Engineer: The target is an Hpt domain-containing protein from Pseudomonadaceae: MPDLPMDLDPVVQSTLRELMQDDYPLLLDTFIQDGKKRLATLASSLERQHWDTFRQAAHSFKGSCGNMGAEALQYACERAEQAGLHGDAEVASQCYLEMRELFQRVQLRLER

The starting nanobody, numbered sequentially along its chain, is: QLQLVESGGGLVQPGGSLRLSCEASGFISSDLLSGWYRQAPGKQRELVAFIDDDGAASYADSVKGRFTISRDNAKNTVYLQMNSLRPEDTAIYYCAKIRLTSFNFIPSVTYYWGKGTPVTVSS

Folding the sequences together gives this model.
């Protein structure tokens, strides 16, 4: 129970808010736009089995999620990256659906 | 060491357009966000737009729909297309690069600034 990865680390978010101050709302908007773009790329590359594209999108999203403190989503991105590396369509599909759900939860937690 | 040089500022009538450029030289990291900021006389510097290395962009409400941030990675250049300019857009415009990292879940933010390019919109 206490070992489950967080949807969004509140300490990371409060630290980013302090460091970026008035810039913080646009940081959040940029992350959200990037996440939407990444999920669209993951969906299309999964459907076409373009594994290098799928892996690269998952890898990049993993970095963005780490910077924002989206721990659960970051772990899902890592698993998706591995699925893309191995061309494992079933695992990649499961990871994509999980990432979509986790990203929605992250969006709900990012308040302005 | 990273150097940022803005160009394209000047005097323009209300309703006019300008295109600002920010050329980066020296060390350039793919982890950097790029932004345009502005500072009007007697006011605090404010963020106008962000763009990440993949082209995802966000804008301040005051410029949304009128300004477009874009990038040309081959030229290491970030642009700000400013349309439908208003007197309240008068400011010194600064290019910035922002390194955002989290190492062991400890966030770090570093800003790199250009010297600024003045924009005057006279009514």
């Amino acid at each position: 129970m206490p070992d489950l990865p967080m949807d969004l680390d509140p300490v990371v978010q409060s630290t980013l808010r302090e460091l970026m101050q008035d810039d913080y709302p646009l940081l959040l908007d940029t992350f959200i736009q990037d996440g939407k773009k990444r999920l669209a790329t993951l969906a299309s590359s999964l459907e076409r089995q373009h594994w290098d594209t799928f892996r690269q999108a998952a890898h990049s999203f993993k970095g963005s999620c780490g910077n924002m403190g989206a721990e659960a989503l970051q772990y899902a991105c890592e698993r998706a990256e591995q699925a893309g590396l191995h061309g494992d369509a079933e695992v990649a599909s499961q990871c994509y659906l999980e990432m979509r759900e986790l990203f929605q939860r992250v969006q709900l937690r990012l308040e302005r | 060491q990273l150097q940022l040089v803005e160009s394209g500022g000047g005097l323009v009538q209300p309703g006019g357009s300008l295109r600002l450029s920010c050329e980066a030289s020296g060390f350039i990291s793919s982890d950097l966000l790029s932004g345009w900021y502005r500072q009007a006389p007697g006011k605090q510097r404010e963020l106008v737009a962000f763009i990440d290395d993949d082209g995802a962009a966000s804008y301040a409400d005051s410029v949304k729909g009128r300004f477009t941030i874009s990038r040309d990675n081959a030229k290491n250049t970030v642009y700000l297309q400013m349309n439908s300019l208003r007197p309240e857009d008068t400011a010194i415009y600064y290019c910035a690069k922002i390194r955002l990292t989290s190492f062991n879940f400890i966030p770090s933010v570093t800003y790199y600034w250009g010297k600024g390019t003045p924009v005057t919109v006279s009514s």

Analyst: Every structure here, and every gain, loss or lack of change, is a computational estimate rather than a measurement.

Engineer: What does S102N do? Ser102, in the binder's CDR3, only grazes the target's Gly66 and Asn67.

Analyst: The modelled interface improves greatly. Asn102 hydrogen-bonds to the Gly66 backbone and rests against Asn67, probably because its amide reaches farther than serine's hydroxyl. Binder Asp52 also gains contact with target Thr30. This variant becomes the running best.

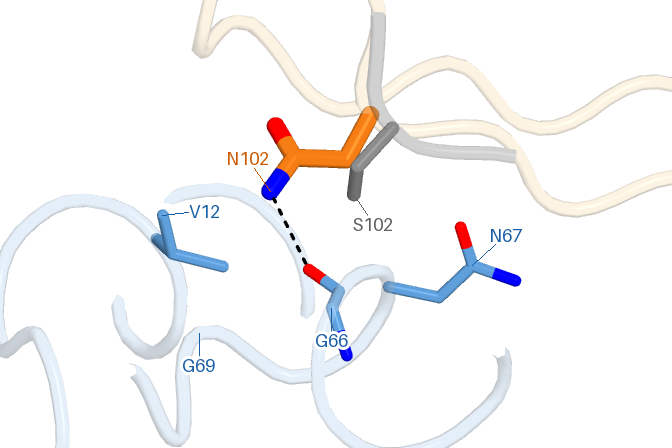
S102N, with the old side chain gray, the new one orange, and target Val12, Gly66, Asn67 and Gly69 blue. These views use one predicted model apiece and draw its polar contacts as dashes; the text counts only contacts that most of the models share.

Engineer: On that background, what about P107K? Pro107 in CDR3 lies against target Val12, Thr15 and Leu16.

Analyst: It is computed to be strongly unfavorable, and no reliable pose emerges. A long, charged lysine probably suits this largely nonpolar helical patch poorly. Pro107 stays.

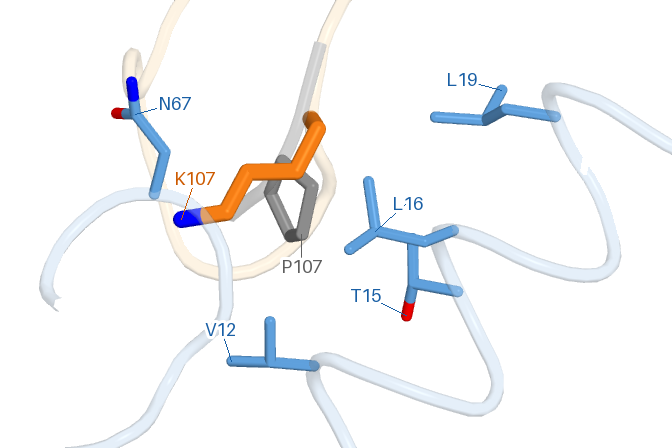
P107K laid onto the earlier pose, near target Val12, Thr15 and Leu16.

Engineer: Asp52 in CDR2 touches target Thr30 and sits near Asp34, another negative charge. How does D52Q fare?

Analyst: The modelled interface deteriorates sharply, and the binder cannot be placed with confidence. Glutamine removes the charge but adds length, so fit may matter more than repulsion here. Asp52 is kept.

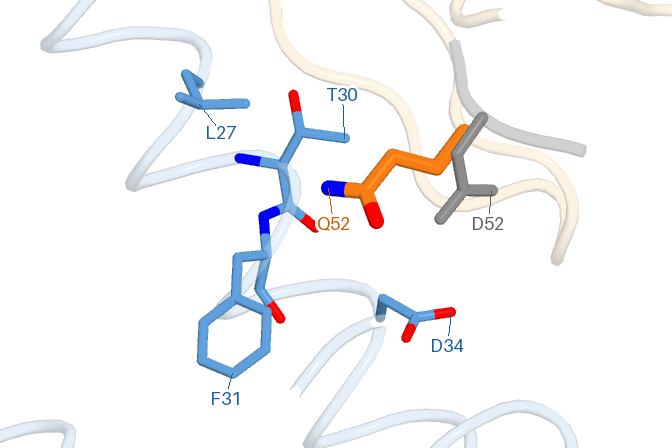
D52Q superimposed on the earlier pose, beside target Leu27, Thr30, Phe31 and Asp34.

Engineer: And F105G, where the CDR3 phenylalanine just brushes target Val12?

Analyst: That is computed to be favorable and joins S102N in the running best. Gly105 remains marginal to Val12, and binder Ser58 loses a hydrogen bond to target Asp29, so the contacts don't explain the gain. Glycine may let the loop bend more comfortably.

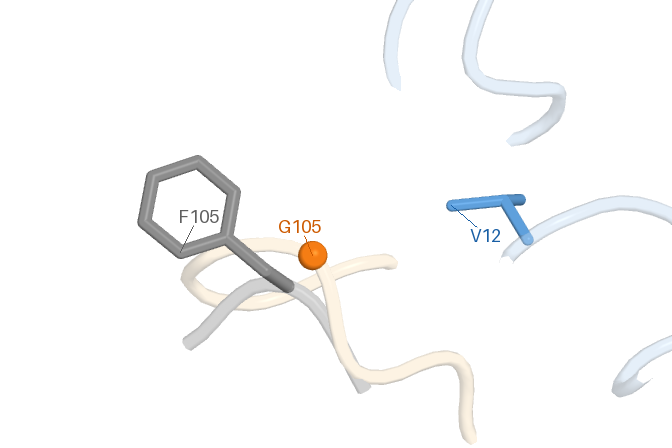
F105G beside target Val12.

Engineer: What happens with D54I? Asp54 in CDR2 lies near the target's like-charged Asp34, touches Lys37 and Arg38, and has a backbone hydrogen bond to Lys37.

Analyst: The modelled interface improves, and D54I is carried forward. Ile54 lies against Asp34, Lys37 and Arg38, without that hydrogen bond. It probably relieves repulsion while covering the nonpolar stems of the lysine and arginine.

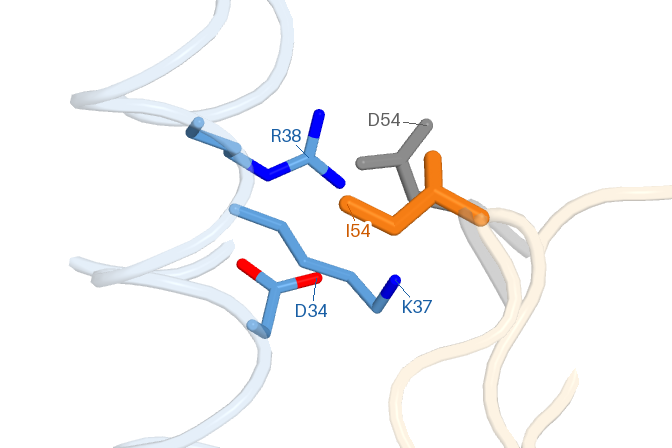
D54I with target Asp34, Lys37 and Arg38.

Engineer: Binder Asp52 now touches both Thr30 and Asp34 on the target. What about D52E, which keeps the charge?

Analyst: It is computed to be highly unfavorable, so Asp52 remains. Glutamate has the same neighbors, while binder Ser58 moves a hydrogen bond from the backbone of target Leu26 to that of Thr30. As with glutamine, extra length is the likely problem.

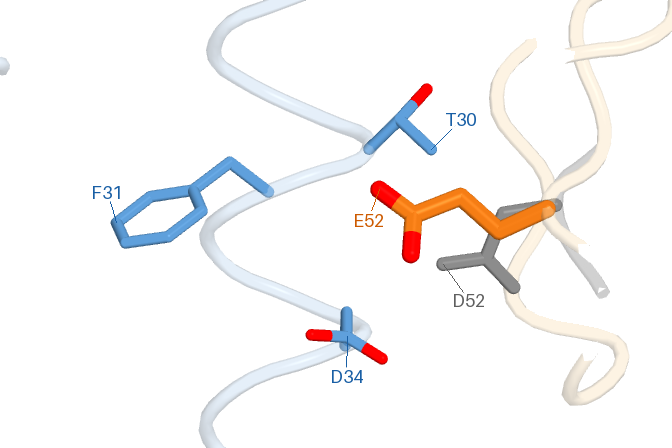
D52E near target Thr30, Phe31 and Asp34.

Engineer: Phe50 in CDR2 sits on target Met20, Leu26 and Leu27. What does F50W give?

Analyst: A large deterioration of the modelled interface. Tryptophan keeps those contacts and adds target Asp23, while binder Ser58 rearranges its hydrogen bonds. The bigger ring may shift how CDR2 sits, so touching more residues need not help. Phe50 stays.

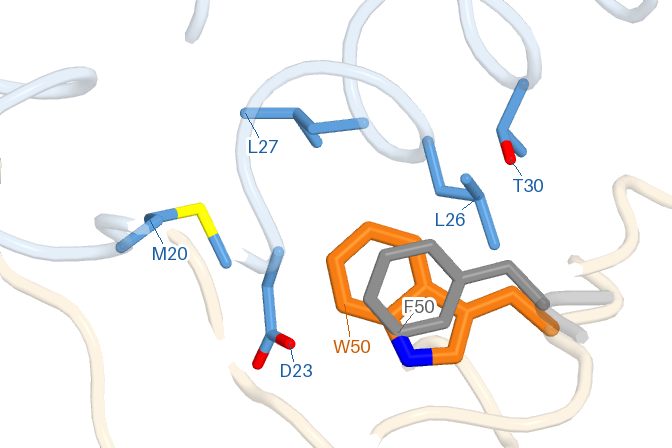
F50W among target Met20, Asp23, Leu26 and Leu27.

Engineer: How about L100M? Leu100 in CDR3 contacts target Leu16, Leu27 and Asn67, with a backbone hydrogen bond to Asn67.

Analyst: The modelled interface is essentially unchanged, and Leu100 is retained. Methionine loses the packing against Asn67 but preserves the leucine contacts and the backbone bond, which may be what this position mainly needs.

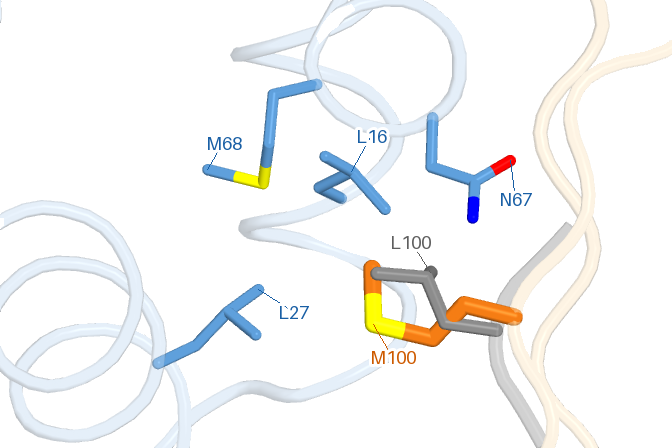
L100M with target Leu16, Leu27, Asn67 and Met68.

Engineer: Next door, binder Thr101 only skims target Asn67. Does T101S matter?

Analyst: It is computed to be neutral and is not adopted. Serine is just as peripheral, suggesting that threonine's methyl group contributes little. Binder Leu100 loses contact with target Leu27, and binder Asn102 its backbone bond to Asn67, without evident cost.

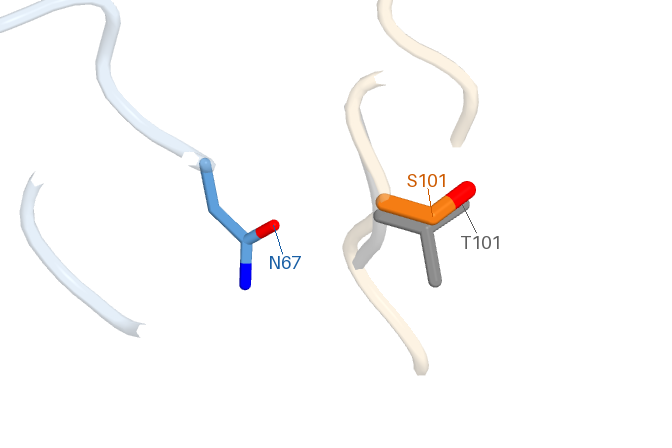
T101S next to target Asn67.

Engineer: And Y59F? Tyr59 in CDR2 hardly reaches target Leu26.

Analyst: The modelled interface holds steady, so Tyr59 stays. Phenylalanine makes the same glancing contact, and the hydroxyl appears dispensable.

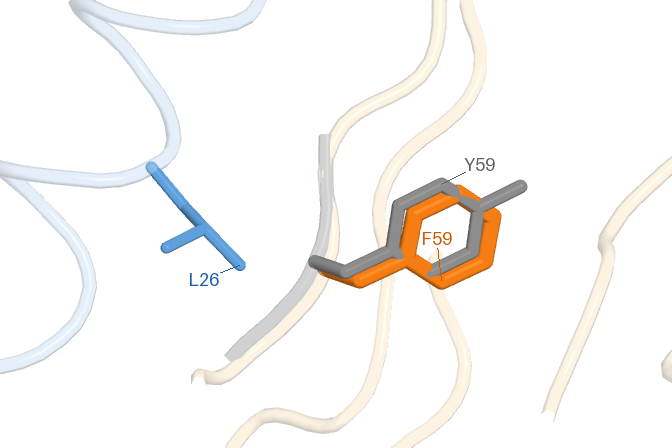
Y59F beside target Leu26.

Engineer: What does D52Y do at the binder position that touches target Thr30 and Asp34?

Analyst: The modelled interface deteriorates severely, and the substitution is dropped. Tyrosine keeps those contacts and reaches target Ser64, but binder Asp53 loses its salt bridge with target Arg38, along with its closeness to Asp34. The ring's bulk probably displaces the loop.

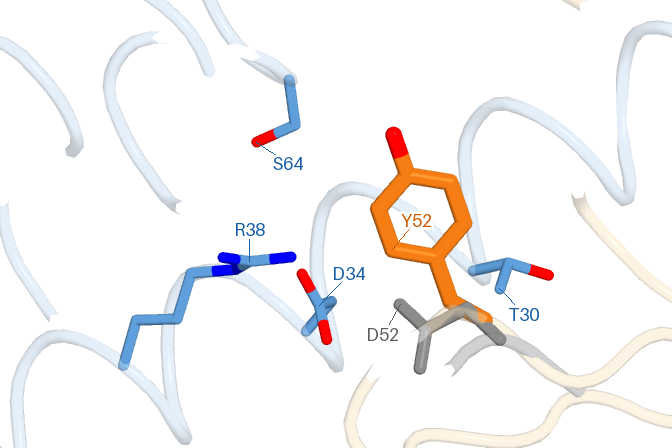
D52Y with target Thr30, Asp34, Arg38 and Ser64.

Engineer: Y59V removes the binder ring that brushes target Leu26. What follows?

Analyst: The computed effect is neutral, leaving the running best as it is. Valine also only grazes Leu26. Binder Ser58 switches backbone partners and Asp52 loses contact with target Thr30, yet position 59 seems too peripheral to need a ring.

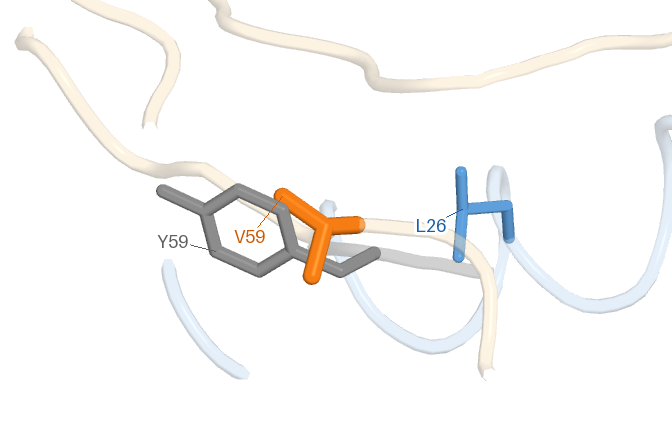
Y59V near target Leu26.

Engineer: Val109 in CDR3 rests against target Leu19 and Met20. How does V109L fare?

Analyst: It is computed to be very unfavorable, with no dependable pose. Leucine is also hydrophobic, but it is longer and branches farther from the backbone, which suggests that shape matters here. Val109 is kept.

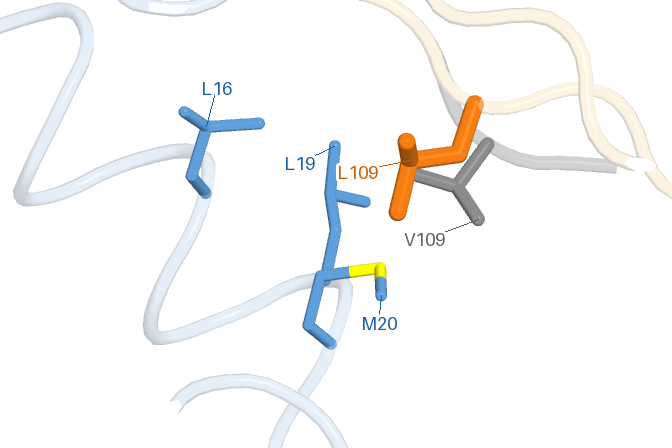
V109L overlaid on the earlier pose, with target Leu16, Leu19 and Met20.

Engineer: Tyr111 in CDR3 hydrogen-bonds to target Asp23. What about Y111D?

Analyst: The modelled interface deteriorates greatly, and the binder's placement becomes uncertain. Aspartate probably cannot replace tyrosine as a hydrogen-bond donor, and it would bring negative charge toward Asp23. Tyr111 stays.

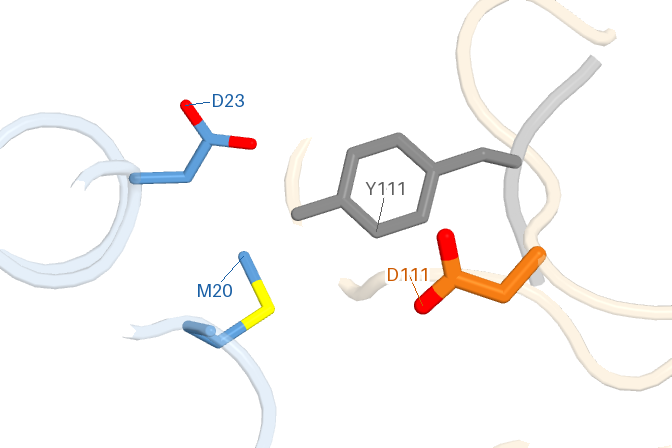
Y111D laid onto the earlier pose, near target Met20 and Asp23.

Engineer: Back at binder Val109, against target Leu19 and Met20, what does V109M do?

Analyst: It is computed to be unfavorable and is set aside. Methionine keeps both contacts, but binder Tyr111 loses its bond to target Asp23, and binder Leu100 its contact with target Leu27. A flexible chain may fit more easily than leucine while still being long enough to disturb its neighbors.

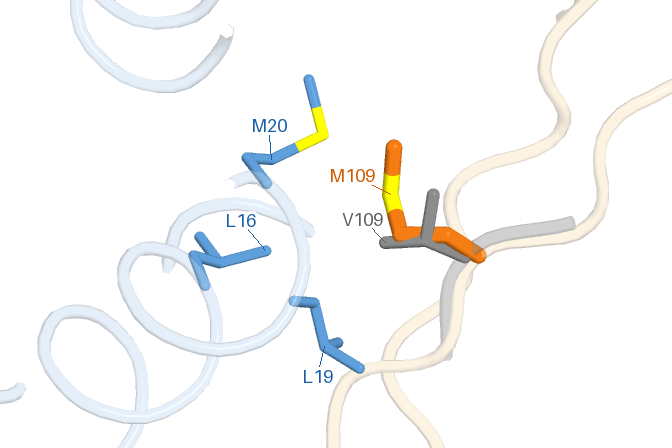
V109M against target Leu16, Leu19 and Met20.

Engineer: D52R reverses the charge of binder Asp52, beside target Thr30 and Asp34. What is the result?

Analyst: The modelled interface deteriorates steeply, so Asp52 remains. The binder adopts a different pose, with Arg52 forming a salt bridge to target Glu18 rather than Asp34. Like the other replacements here, arginine is probably too large for the original site.

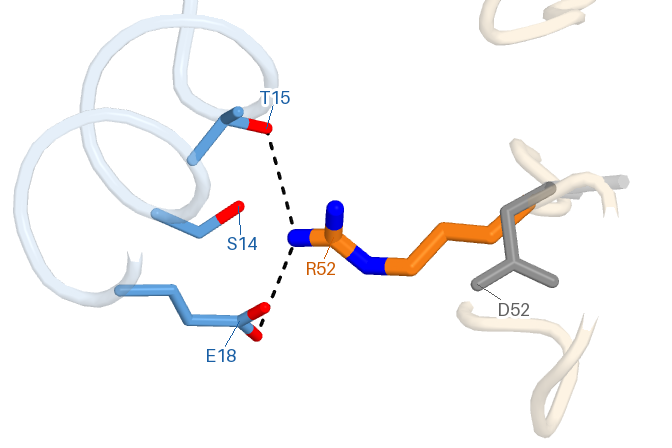
D52R with the old binder laid onto the new pose, near target Ser14, Thr15 and Glu18.

Engineer: And V109E, at the binder's contact with target Leu19 and Met20?

Analyst: That is computed to be strongly unfavorable, and no trustworthy pose results. Glutamate is longer than valine and would press a charge against nonpolar side chains, both likely costs. Val109 stays.

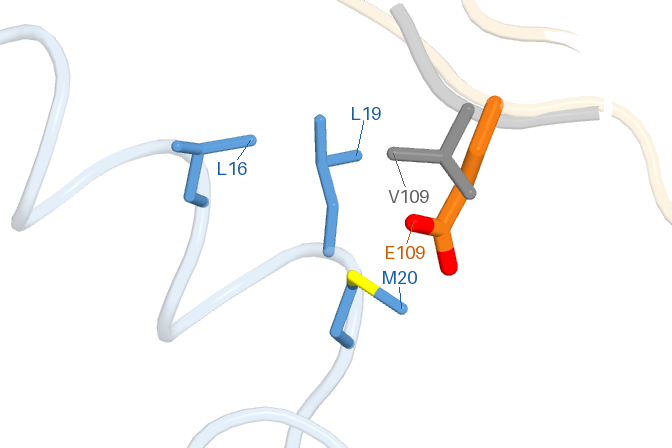
V109E superimposed on the earlier pose, beside target Leu16, Leu19 and Met20.

Engineer: What about P107A, where the binder's proline meets target Val12, Thr15 and Leu16?

Analyst: The modelled interface is about the same, and Pro107 is retained. Alanine still touches Thr15 and Leu16 but not Val12, and binder Asn102 loses its backbone bond to target Asn67. Taken with lysine, this suggests that being small and nonpolar matters more than having proline's ring.

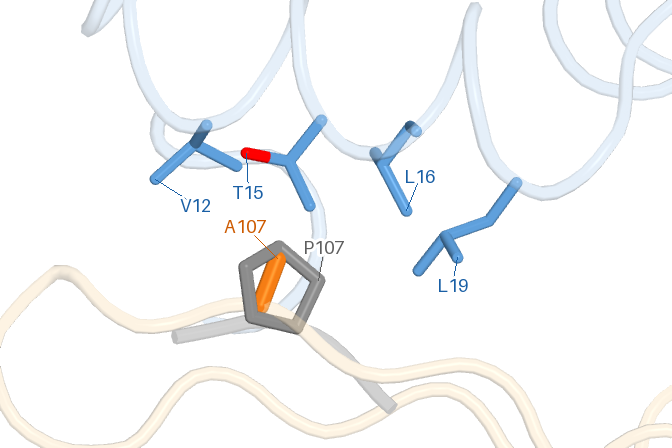
P107A with target Val12, Thr15, Leu16 and Leu19.

Engineer: Which design is best overall?

Analyst: The variant carrying D54I/S102N/F105G, whose modelled interface is confident and greatly improved over the start: QLQLVESGGGLVQPGGSLRLSCEASGFISSDLLSGWYRQAPGKQRELVAFIDDIGAASYADSVKGRFTISRDNAKNTVYLQMNSLRPEDTAIYYCAKIRLTNFNGIPSVTYYWGKGTPVTVSS

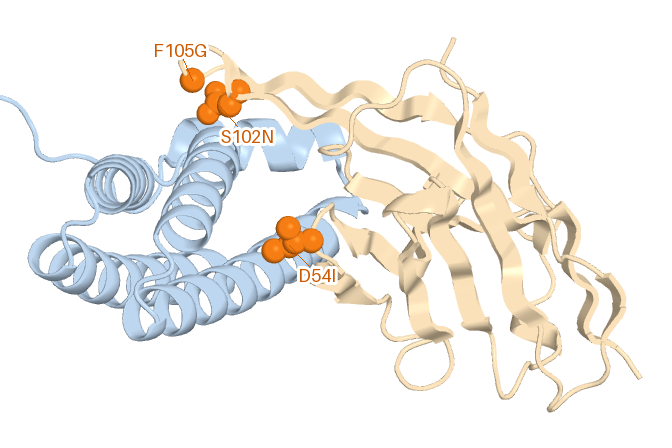
The whole final complex, with the target pale blue, the binder pale orange, and side chains that differ from the start as orange spheres.

Engineer: What does this target want from a binder?

Analyst: The predictions favor closely sized nonpolar side chains against its helices. That means binder Phe50 on target Met20, Leu26 and Leu27, binder Val109 on Leu19 and Met20, leucine or methionine at 100, and proline or alanine at 107. Isoleucine is preferred to aspartate at 54, beside target Asp34, Lys37 and Arg38.

Around that core, they favor asparagine at 102, reaching the backbone of target Gly66. The best model also keeps hydrogen bonds from binder Tyr37 and Tyr111 to target Asp23 and from binder Ser58 to target Leu26 and Thr30, plus a salt bridge from binder Asp53 to Arg38, though of these only Tyr111 is varied. At the edge, glycine beats phenylalanine at 105, while 59 and 101 tolerate the substitutions tried.

The predictions argue against enlarging binder Phe50, Asp52 or Val109, even conservatively, and against lysine at 107, glutamate at 109 or aspartate at 111.